The target was ribosome-binding factor A from Thiotrichaceae, a bacterial protein that helps the small ribosomal subunit mature. Its modelled binding site spanned a helical stretch, neighbouring strands and the loops beside them, and the binder was a nanobody.

Target sequence: MPKEFSRTQRVKELIQRELAYLIQRELGDSHLGLITISAVEMSSDLKEARVYITVLESRTPIEQTVQALNDAAGLLRHHLSQRLTLRMTPRLQFVYDSSLEAGNRLLALIDSIKSDNHNS

Starting nanobody: DVQLQESGGGLVQAGGSLRLSCAASGSIDDLLSMGWWRQAPGKEREFVARISINRRLFLADSVKGRFTISIDSAENTLALQMNRLKPEDTAVYYCFAFKYNLYWGQGTQVTVSS

Predicted structure:
Amino acid sequence: MPKEFSRTQRVKELIQRELAYLIQRELGDSHLGLITISAVEMSSDLKEARVYITVLESRTPIEQTVQALNDAAGLLRHHLSQRLTLRMTPRLQFVYDSSLEAGNRLLALIDSIKSDNHNS
Amino acid sequence: DVQLQESGGGLVQAGGSLRLSCAASGSIDDLLSMGWWRQAPGKEREFVARISINRRLFLADSVKGRFTISIDSAENTLALQMNRLKPEDTAVYYCFAFKYNLYWGQGTQVTVSS
């Protein structure tokens, strides 16, 4: 029974949810746009988390948004540790997920097909 | 899970006004952000307006001064007041909400005739 896999998945989901809130609280009023988390990947020793982000309504070069998140990574990690019951809180690295923009275009195409079904 | 239902779309003459509403399942106060996007035929979706967790308002330059976004906590709805409508505002308008994940409504058609 893969208990380790199930626990790791739960930790990823918890981190993703708590970071979504913390990012909005700390950066949600900035000119960086609406920052969303598409995925969290954990290192095998669970000491590092790579956080993939996307940005809606971006008017700022994505590199600036990623830099701002990484500049805030220590603060975000601190707040994360206060909200979680984990023994160790991973270090955070934020990375832009261009693959999610491709996935979002696919979802928009699917929605277009649903509209065409009504017209046909 | 957050379910969103738009209403208020329709056909209007240029220069006219429409008010869109978006009803949310669950309390709007639990959402981290809400807003509107639109998609015109043959174009990519574009941002229109949103309200942040701290109730700050963000509007696209193309609609500033003409559109107003607001939350009605008593009705548990998000509204988009659209004034001085132009043919280029013709689009399907989608409500969105962010609560850990993004949620989208089905959209409501707005058509502005010249």
């Amino acid at each position: 029974m893969p208990k380790e896999f199930s626990r790791t998945q739960r930790v990823k989901e918890l981190i993703q949810r708590e970071l979504a809130y913390l990012i909005q609280r700390e950066l949600g009023d900035s000119h960086l746009g609406l920052i969303t988390i598409s995925a969290v990947e954990m290192s095998s020793d669970l000491k590092e988390a790579r956080v993939y982000i996307t940005v809606l309504e971006s008017r700022t070069p994505i590199e600036q948004t990623v830099q701002a998140l990484n500049d805030a990574a220590g603060l975000l990690r601190h707040h994360l540790s206060q909200r979680l019951t984990l023994r160790m809180t991973p270090r955070l690295q934020f990375v832009y997920d261009s693959s999610l923009e491709a996935g979002n275009r696919l979802l928009a195409l699917i929605d277009s097909i649903k509209s065409d079904n009504h017209n046909s | 899970d957050v379910q969103l239902q738009e209403s208020g779309g329709g056909l209007v003459q240029a220069g006219g006004s429409l008010r869109l509403s978006c009803a949310a399942s669950g309390s709007i106060d639990d959402l981290l952000s809400m807003g509107w996007w639109r998609q015109a035929p043959g174009k990519e979706r574009e941002f229109v307006a949103r309200i942040s967790i701290n109730r700050r308002l963000f509007l696209a330059d193309s609609v500033k001064g003409r559109f107003t976004i607001s939350i009605d906590s008593a009705e548990n709805t998000l509204a988009l007041q659209m004034n001085r409508l132009k043919p280029e505002d013709t689009a399907v308008y989608y409500c969105f909400a962010f609560k850990y994940n993004l949620y989208w409504g089905q959209g409501t058609q707005v058509t502005v005739s010249s």

On the target, the helical part of the site ran from Gln16 to Arg25, followed by a loop carrying Asp29 and a strand from Leu34 to Ile37. Leu56, on another strand, led into a loop with Glu57 and Arg59. Numbering is sequential along each chain and follows no antibody scheme.

Nothing was measured: the structures were predicted, and each swap's effect was inferred from a computed rating of the interface. Every trial was compared with the current lead, the best design up to that point.

## Trial 1: Arg50Ile

Swapping Arg50, in the binder's CDR2, for isoleucine made the modelled interaction far weaker. The arginine had formed a salt bridge with the target's Glu57 and rested against Leu34. Isoleucine is shorter and uncharged, so losing that bridge was a likely cause, although the variant could not be placed reliably on the target.

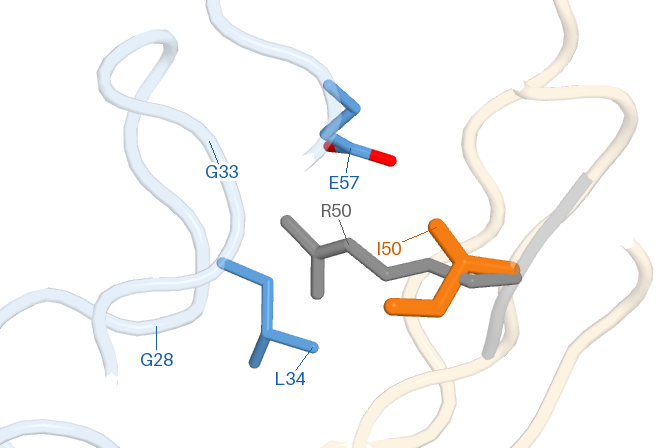
Arg50Ile laid onto the earlier pose, with the old side chain gray, the new one orange, and target residues Gly28, Gly33, Leu34 and Glu57 blue. Dashes in these pictures mark polar contacts in a single prediction; the description keeps to bonds found in a majority of the models.

## Trial 2: Arg50Asn

Arg50Asn scored far below the current lead. Asparagine can form hydrogen bonds, but it lacks the reach and charge with which arginine met the target's Glu57. No dependable binding geometry emerged, suggesting that polarity alone was not enough.

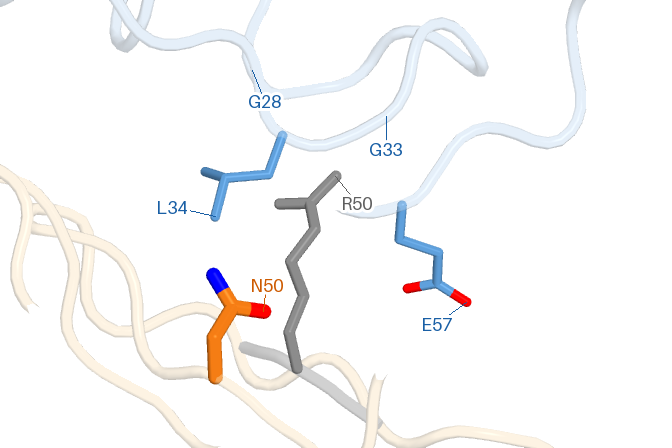
Arg50Asn beside target residues Gly28, Gly33, Leu34 and Glu57.

## Trial 3: Ile53Val

With Ile53Val in CDR2, the nanobody was predicted to bind more weakly. Isoleucine had lain against Tyr21 and Gln24 on the target helix. Valine, one carbon smaller, kept Gln24 and met Arg25 but lost Tyr21, whose aromatic ring was probably a valuable hydrophobic partner.

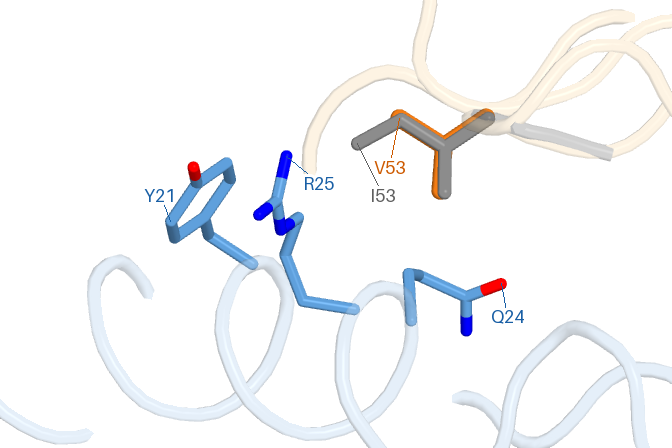
Ile53Val with the target's Tyr21, Gln24 and Arg25.

## Trial 4: Phe58Lys

The CDR2 swap Phe58Lys weakened the modelled interaction sharply. Phenylalanine had packed against the target's Asp29. Lysine might seem a natural partner for that acid, yet the variant's position on the target became uncertain. The flat ring may have supported the loop in a way that a flexible, charged chain could not.

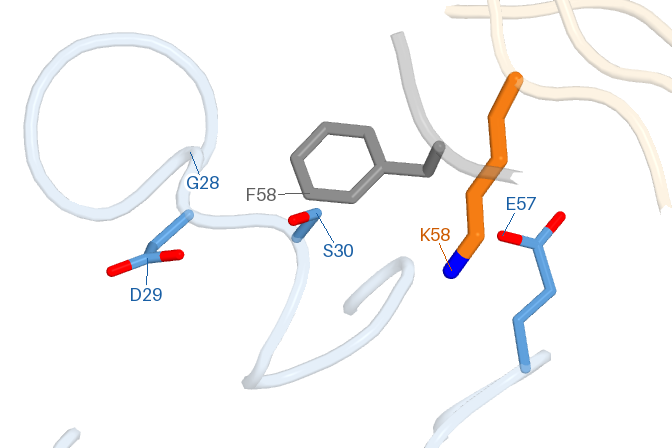
Phe58Lys near target residues Gly28, Asp29, Ser30 and Glu57.

## Trial 5: Arg50Ser

The Arg50Ser variant was predicted to bind much more weakly, and no trustworthy complex was found. Serine's small, neutral side chain presumably could neither cover the target's Leu34 nor replace the salt bridge to Glu57.

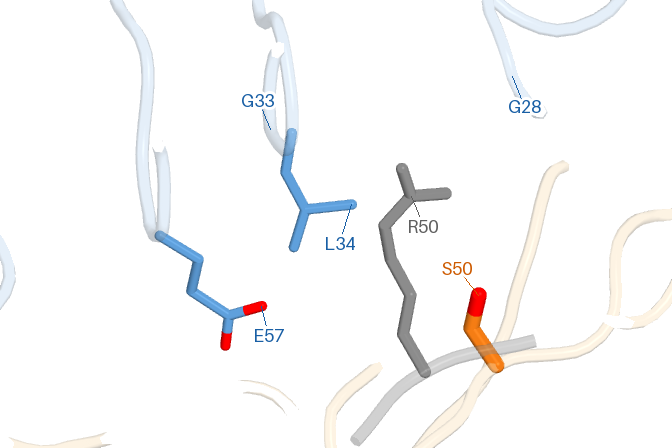
Arg50Ser with the target's Gly28, Gly33, Leu34 and Glu57.

## Trial 6: Arg50Trp

Arg50Trp scored far below the current lead. Tryptophan offered ample surface for the target's Leu34 but no positive charge for Glu57, and its contacts could not be assigned with confidence. Bulk apparently did not substitute for arginine's slender, charged side chain.

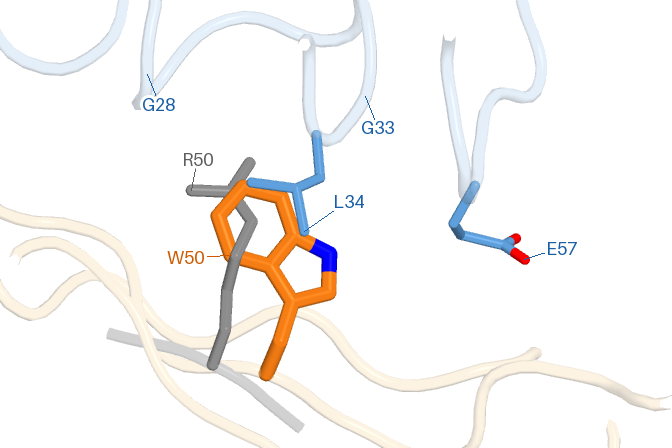
Arg50Trp shown with Gly28, Gly33, Leu34 and Glu57 of the target.

## Trial 7: Leu59Tyr

Leu59Tyr, at the end of CDR2, left the modelled interaction essentially unchanged. The binder's Leu59 had made a backbone hydrogen bond to the target's Arg59, whereas tyrosine had no consistent contact with the target. That bond therefore seemed to contribute little.

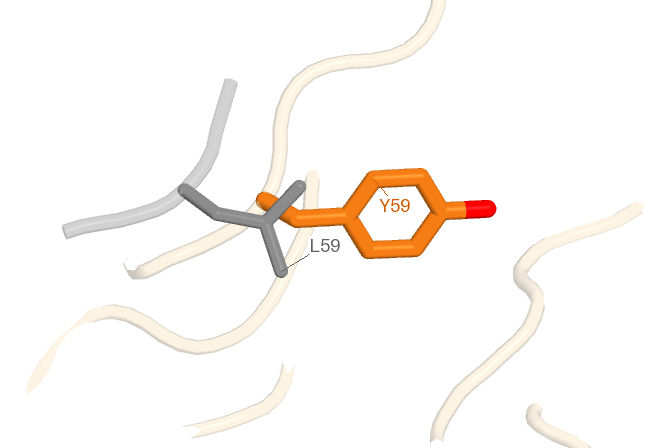
Leu59Tyr, with no target residue close enough to be drawn.

## Trial 8: Leu102Ile

In CDR3, Leu102Ile scored about level with the current lead and was not kept. Both isomers packed against the target's Thr36 and Leu56, so this patch appeared to accept either branching pattern. Nearby, the binder's Phe98 lost contact with the target's Ala20, at no evident cost.

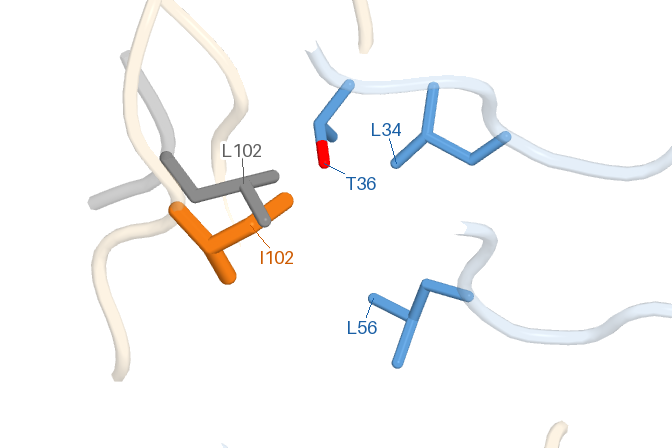
Leu102Ile beside target residues Leu34, Thr36 and Leu56.

## Trial 9: Phe98Gln

Predicted binding became far weaker with Phe98Gln in CDR3. The phenylalanine ring had spanned the target's helix and strand, touching Ala20, Gln24, Leu34 and Thr36. Flexible, polar glutamine probably filled this partly hydrophobic space poorly, though the modelled complex was too uncertain to show how.

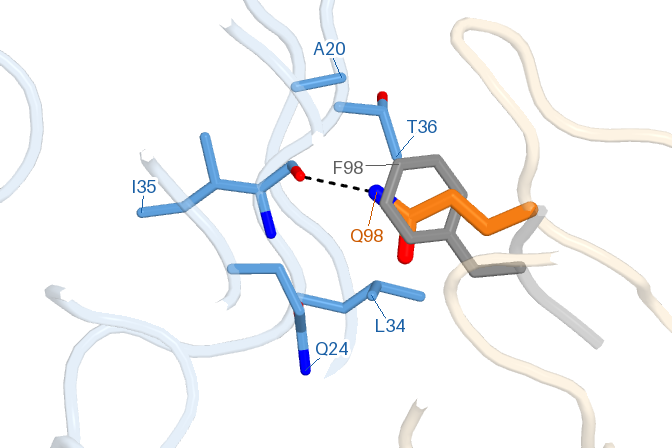
Phe98Gln among target residues Ala20, Gln24, Leu34, Ile35 and Thr36.

## Trial 10: Ile53Leu

With Ile53Leu, the nanobody was predicted to bind more tightly, and this variant became the current lead. Leucine kept the contacts with the target's Tyr21 and Gln24 and added Arg25. Valine had also reached Arg25, but had given up Tyr21. Leucine branches farther from the backbone than either valine or isoleucine, which plausibly let it cover the whole patch.

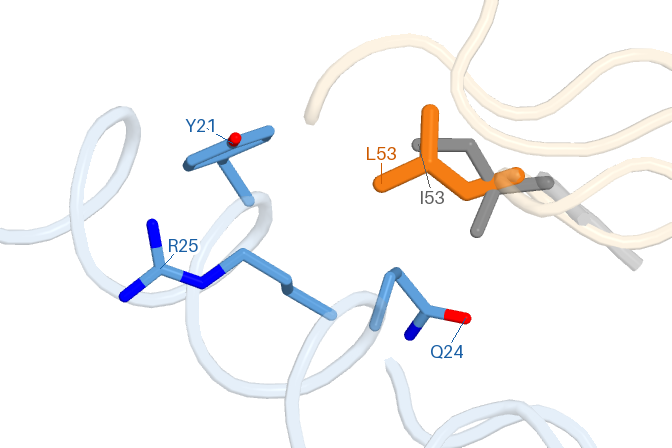
Ile53Leu with the target's Tyr21, Gln24 and Arg25.

## Trial 11: Phe98Tyr

Adding Phe98Tyr strengthened the modelled interaction, and the swap was carried forward together with Leu53. In the preceding lead, phenylalanine had touched the target's Gln24, Leu34 and Thr36. Tyrosine retained these, reached Ala20 and formed a hydrogen bond to the backbone of Ile37. The likely advantage was a hydroxyl that engaged the strand while the ring stayed packed. Elsewhere, the binder's Ser33 came against the target's Leu34, and its Arg50 stopped packing against Glu57 but kept the salt bridge.

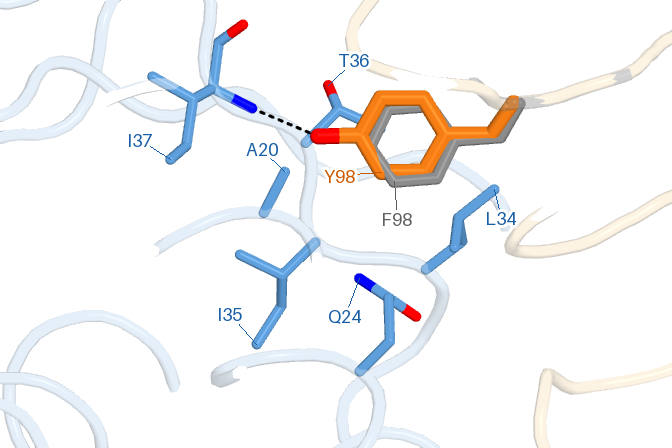
Phe98Tyr among target residues Ala20, Gln24, Leu34, Ile35, Thr36 and Ile37.

## Trial 12: Ser33Val

Ser33Val, in CDR1, scored below the current lead. Valine touched the target's Leu34 just as serine had, but contacts were lost in CDR2: Ser52 no longer hydrogen-bonded to the target's Asp29, Asn54 stopped packing against it, and Leu53 left the target's Arg25. Although valine should suit a leucine partner, its extra bulk may have nudged the neighbouring loop out of place.

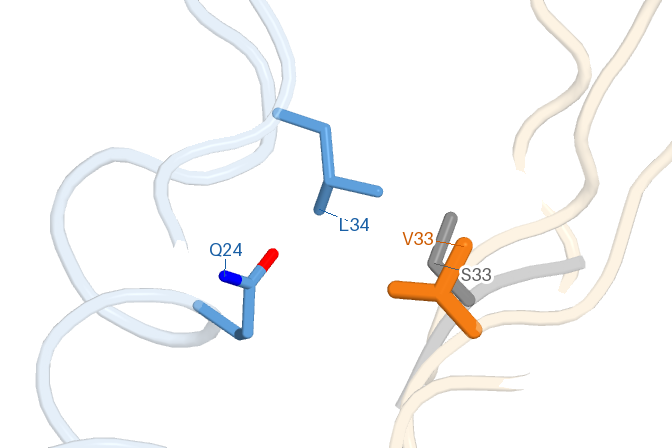
Ser33Val beside the target's Gln24 and Leu34.

## Trial 13: Asn54Trp

The modelled interaction got weaker with Asn54Trp in CDR2. Asparagine had both touched the target's Asp29 and hydrogen-bonded to it. Tryptophan packed against Asp29 and Arg25, and bonded to the Arg25 backbone instead. The large ring may have fitted awkwardly in these polar surroundings, offering too little in return for the lost bond.

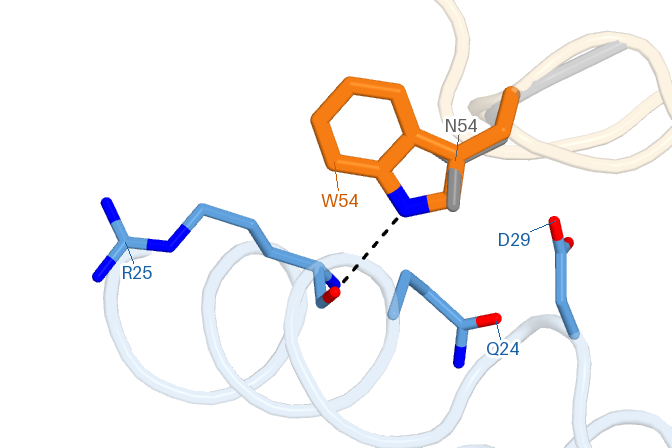
Asn54Trp with target residues Gln24, Arg25 and Asp29, the old binder laid onto the new pose.

## Trial 14: Leu59Lys

Leu59Lys made no appreciable difference to predicted binding. In the current lead, the binder's Leu59 only grazed the target's Arg59. Lysine made a backbone hydrogen bond to it, and the binder's Arg50 regained its packing against the target's Glu57. These added contacts brought no clear benefit, so leucine stayed.

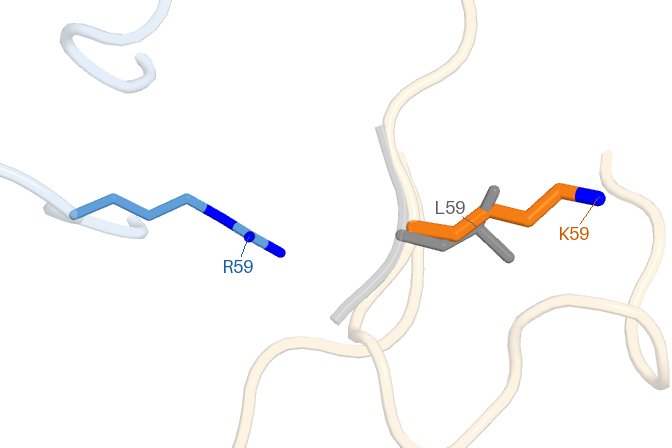
Leu59Lys beside the target's Arg59.

## Trial 15: Leu59Asp

Leu59Asp scored on a par with the current lead and was not adopted. Aspartate also made a backbone hydrogen bond to the target's Arg59, while the binder's framework residue Asp61 gained a salt bridge to that arginine. Since opposite charges fared alike at binder position 59, this edge of the interface seemed to matter little.

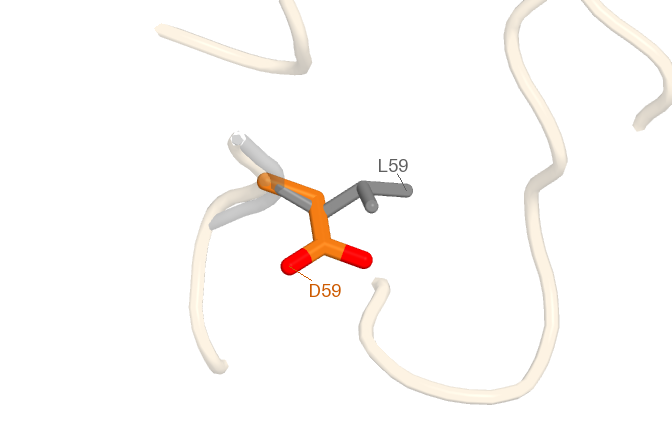
Leu59Asp, with the old binder laid onto the new pose and no target residue near enough to draw.

## Trial 16: Asn54Arg

After Asn54Arg, the modelled interaction was about as strong as before, and the current lead stood. Arginine kept packing against the target's Asp29 but hydrogen-bonded to the Arg25 backbone instead. Tryptophan had made the same exchange and scored lower, so the lost bond alone could not explain that result. Arginine's flexibility, or its positive charge near Asp29, may have compensated.

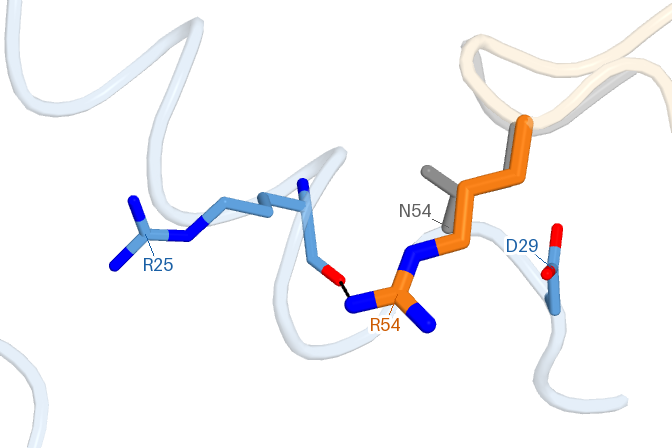
Asn54Arg with the target's Arg25 and Asp29, the old binder laid onto the new pose.

## Trial 17: Ser33Met

Ser33Met was predicted to bind far more weakly than the current lead. Serine had sat against the target's Leu34, while the methionine variant had no reliable placement. Taken with the valine result, this suggested a tight space with little room for a larger hydrophobic side chain.

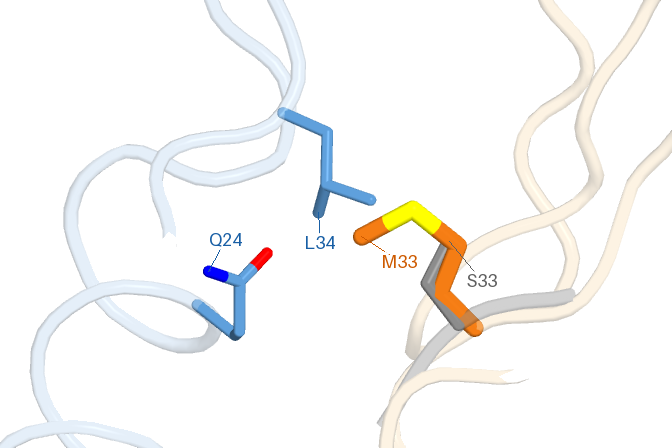
Ser33Met laid onto the earlier pose, with target residues Gln24 and Leu34.

## Trial 18: Arg50Asn

Arg50Asn, now made alongside Leu53 and Tyr98, again scored far below the current lead. The swap removed the side chain that covered the target's Leu34 and paired with Glu57, and the binding geometry became uncertain. The gains elsewhere had apparently not relieved the dependence on this arginine.

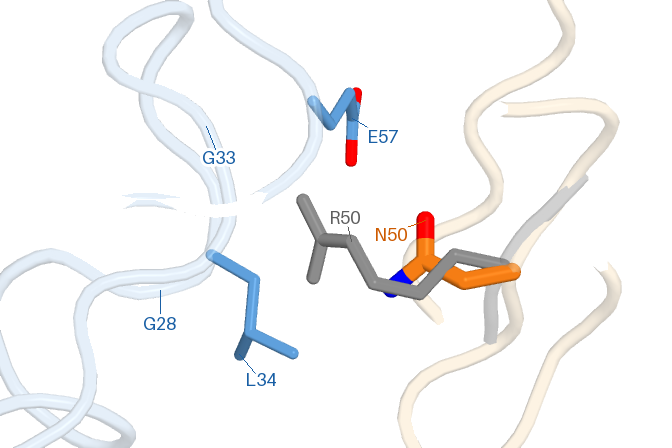
Arg50Asn laid onto the earlier pose, with target residues Gly28, Gly33, Leu34 and Glu57.

## Trial 19: Tyr98Leu

Tyr98Leu weakened the modelled interaction. Leucine still met the target's Gln24 and Thr36, but lost Ala20, Leu34 and the hydrogen bond to the Ile37 backbone. The binder's Ser33 and Arg50 also came away from Leu34. Along the target loop, Arg50 gained a hydrogen bond to the Gly28 backbone, and the binder's Arg56 traded its bond to the Asp29 backbone for a salt bridge with that residue. These polar contacts seemingly could not offset the looser fit against the strand.

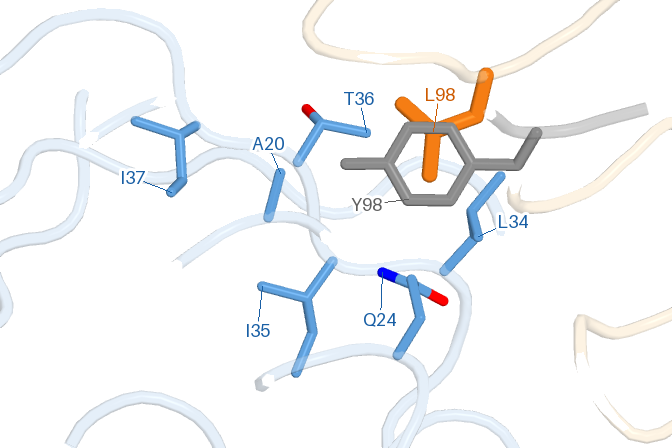
Tyr98Leu among target residues Ala20, Gln24, Leu34, Ile35, Thr36 and Ile37.

## The final design

The best design carried Ile53Leu and Phe98Tyr. It scored far above the starting nanobody, and its interface was predicted with confidence.

Final nanobody: DVQLQESGGGLVQAGGSLRLSCAASGSIDDLLSMGWWRQAPGKEREFVARISLNRRLFLADSVKGRFTISIDSAENTLALQMNRLKPEDTAVYYCFAYKYNLYWGQGTQVTVSS

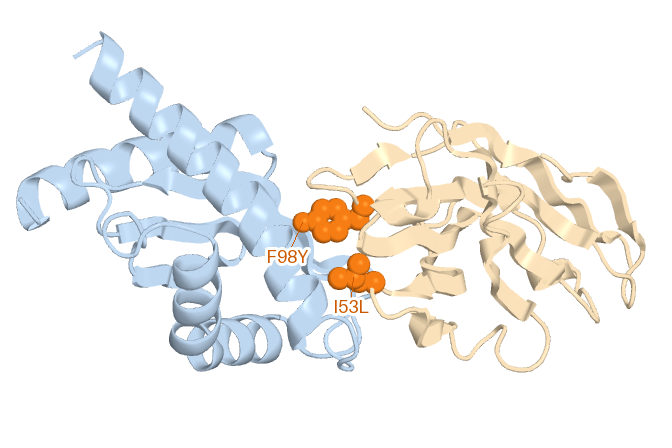
The whole final complex, with the target pale blue, the binder pale orange and the side chains changed by Ile53Leu and Phe98Tyr as orange spheres.

## What this target wants from a binder

The predictions favored a binder that surrounded the target's Leu34 while engaging the helix and acidic loops around it. At binder position 50 they favored arginine, which both covered Leu34 and paired with Glu57; every replacement tried was predicted to bind far more weakly. Position 98 did best with an aromatic ring between the target's helix and strand, especially tyrosine with its hydrogen bond to the Ile37 backbone. At position 53, leucine best covered the target's Tyr21, Gln24 and Arg25.

They also favored keeping phenylalanine at binder position 58 against the target's Asp29, a small serine at 33, and a polar residue, asparagine or arginine, at 54. Position 102 accepted leucine or isoleucine, and position 59 tolerated aromatic, positive and negative side chains without clear gain.

The swaps to avoid, on this computed evidence, were those that removed Arg50, took the ring from position 58 or 98, shortened 53, enlarged 33 or put tryptophan at 54.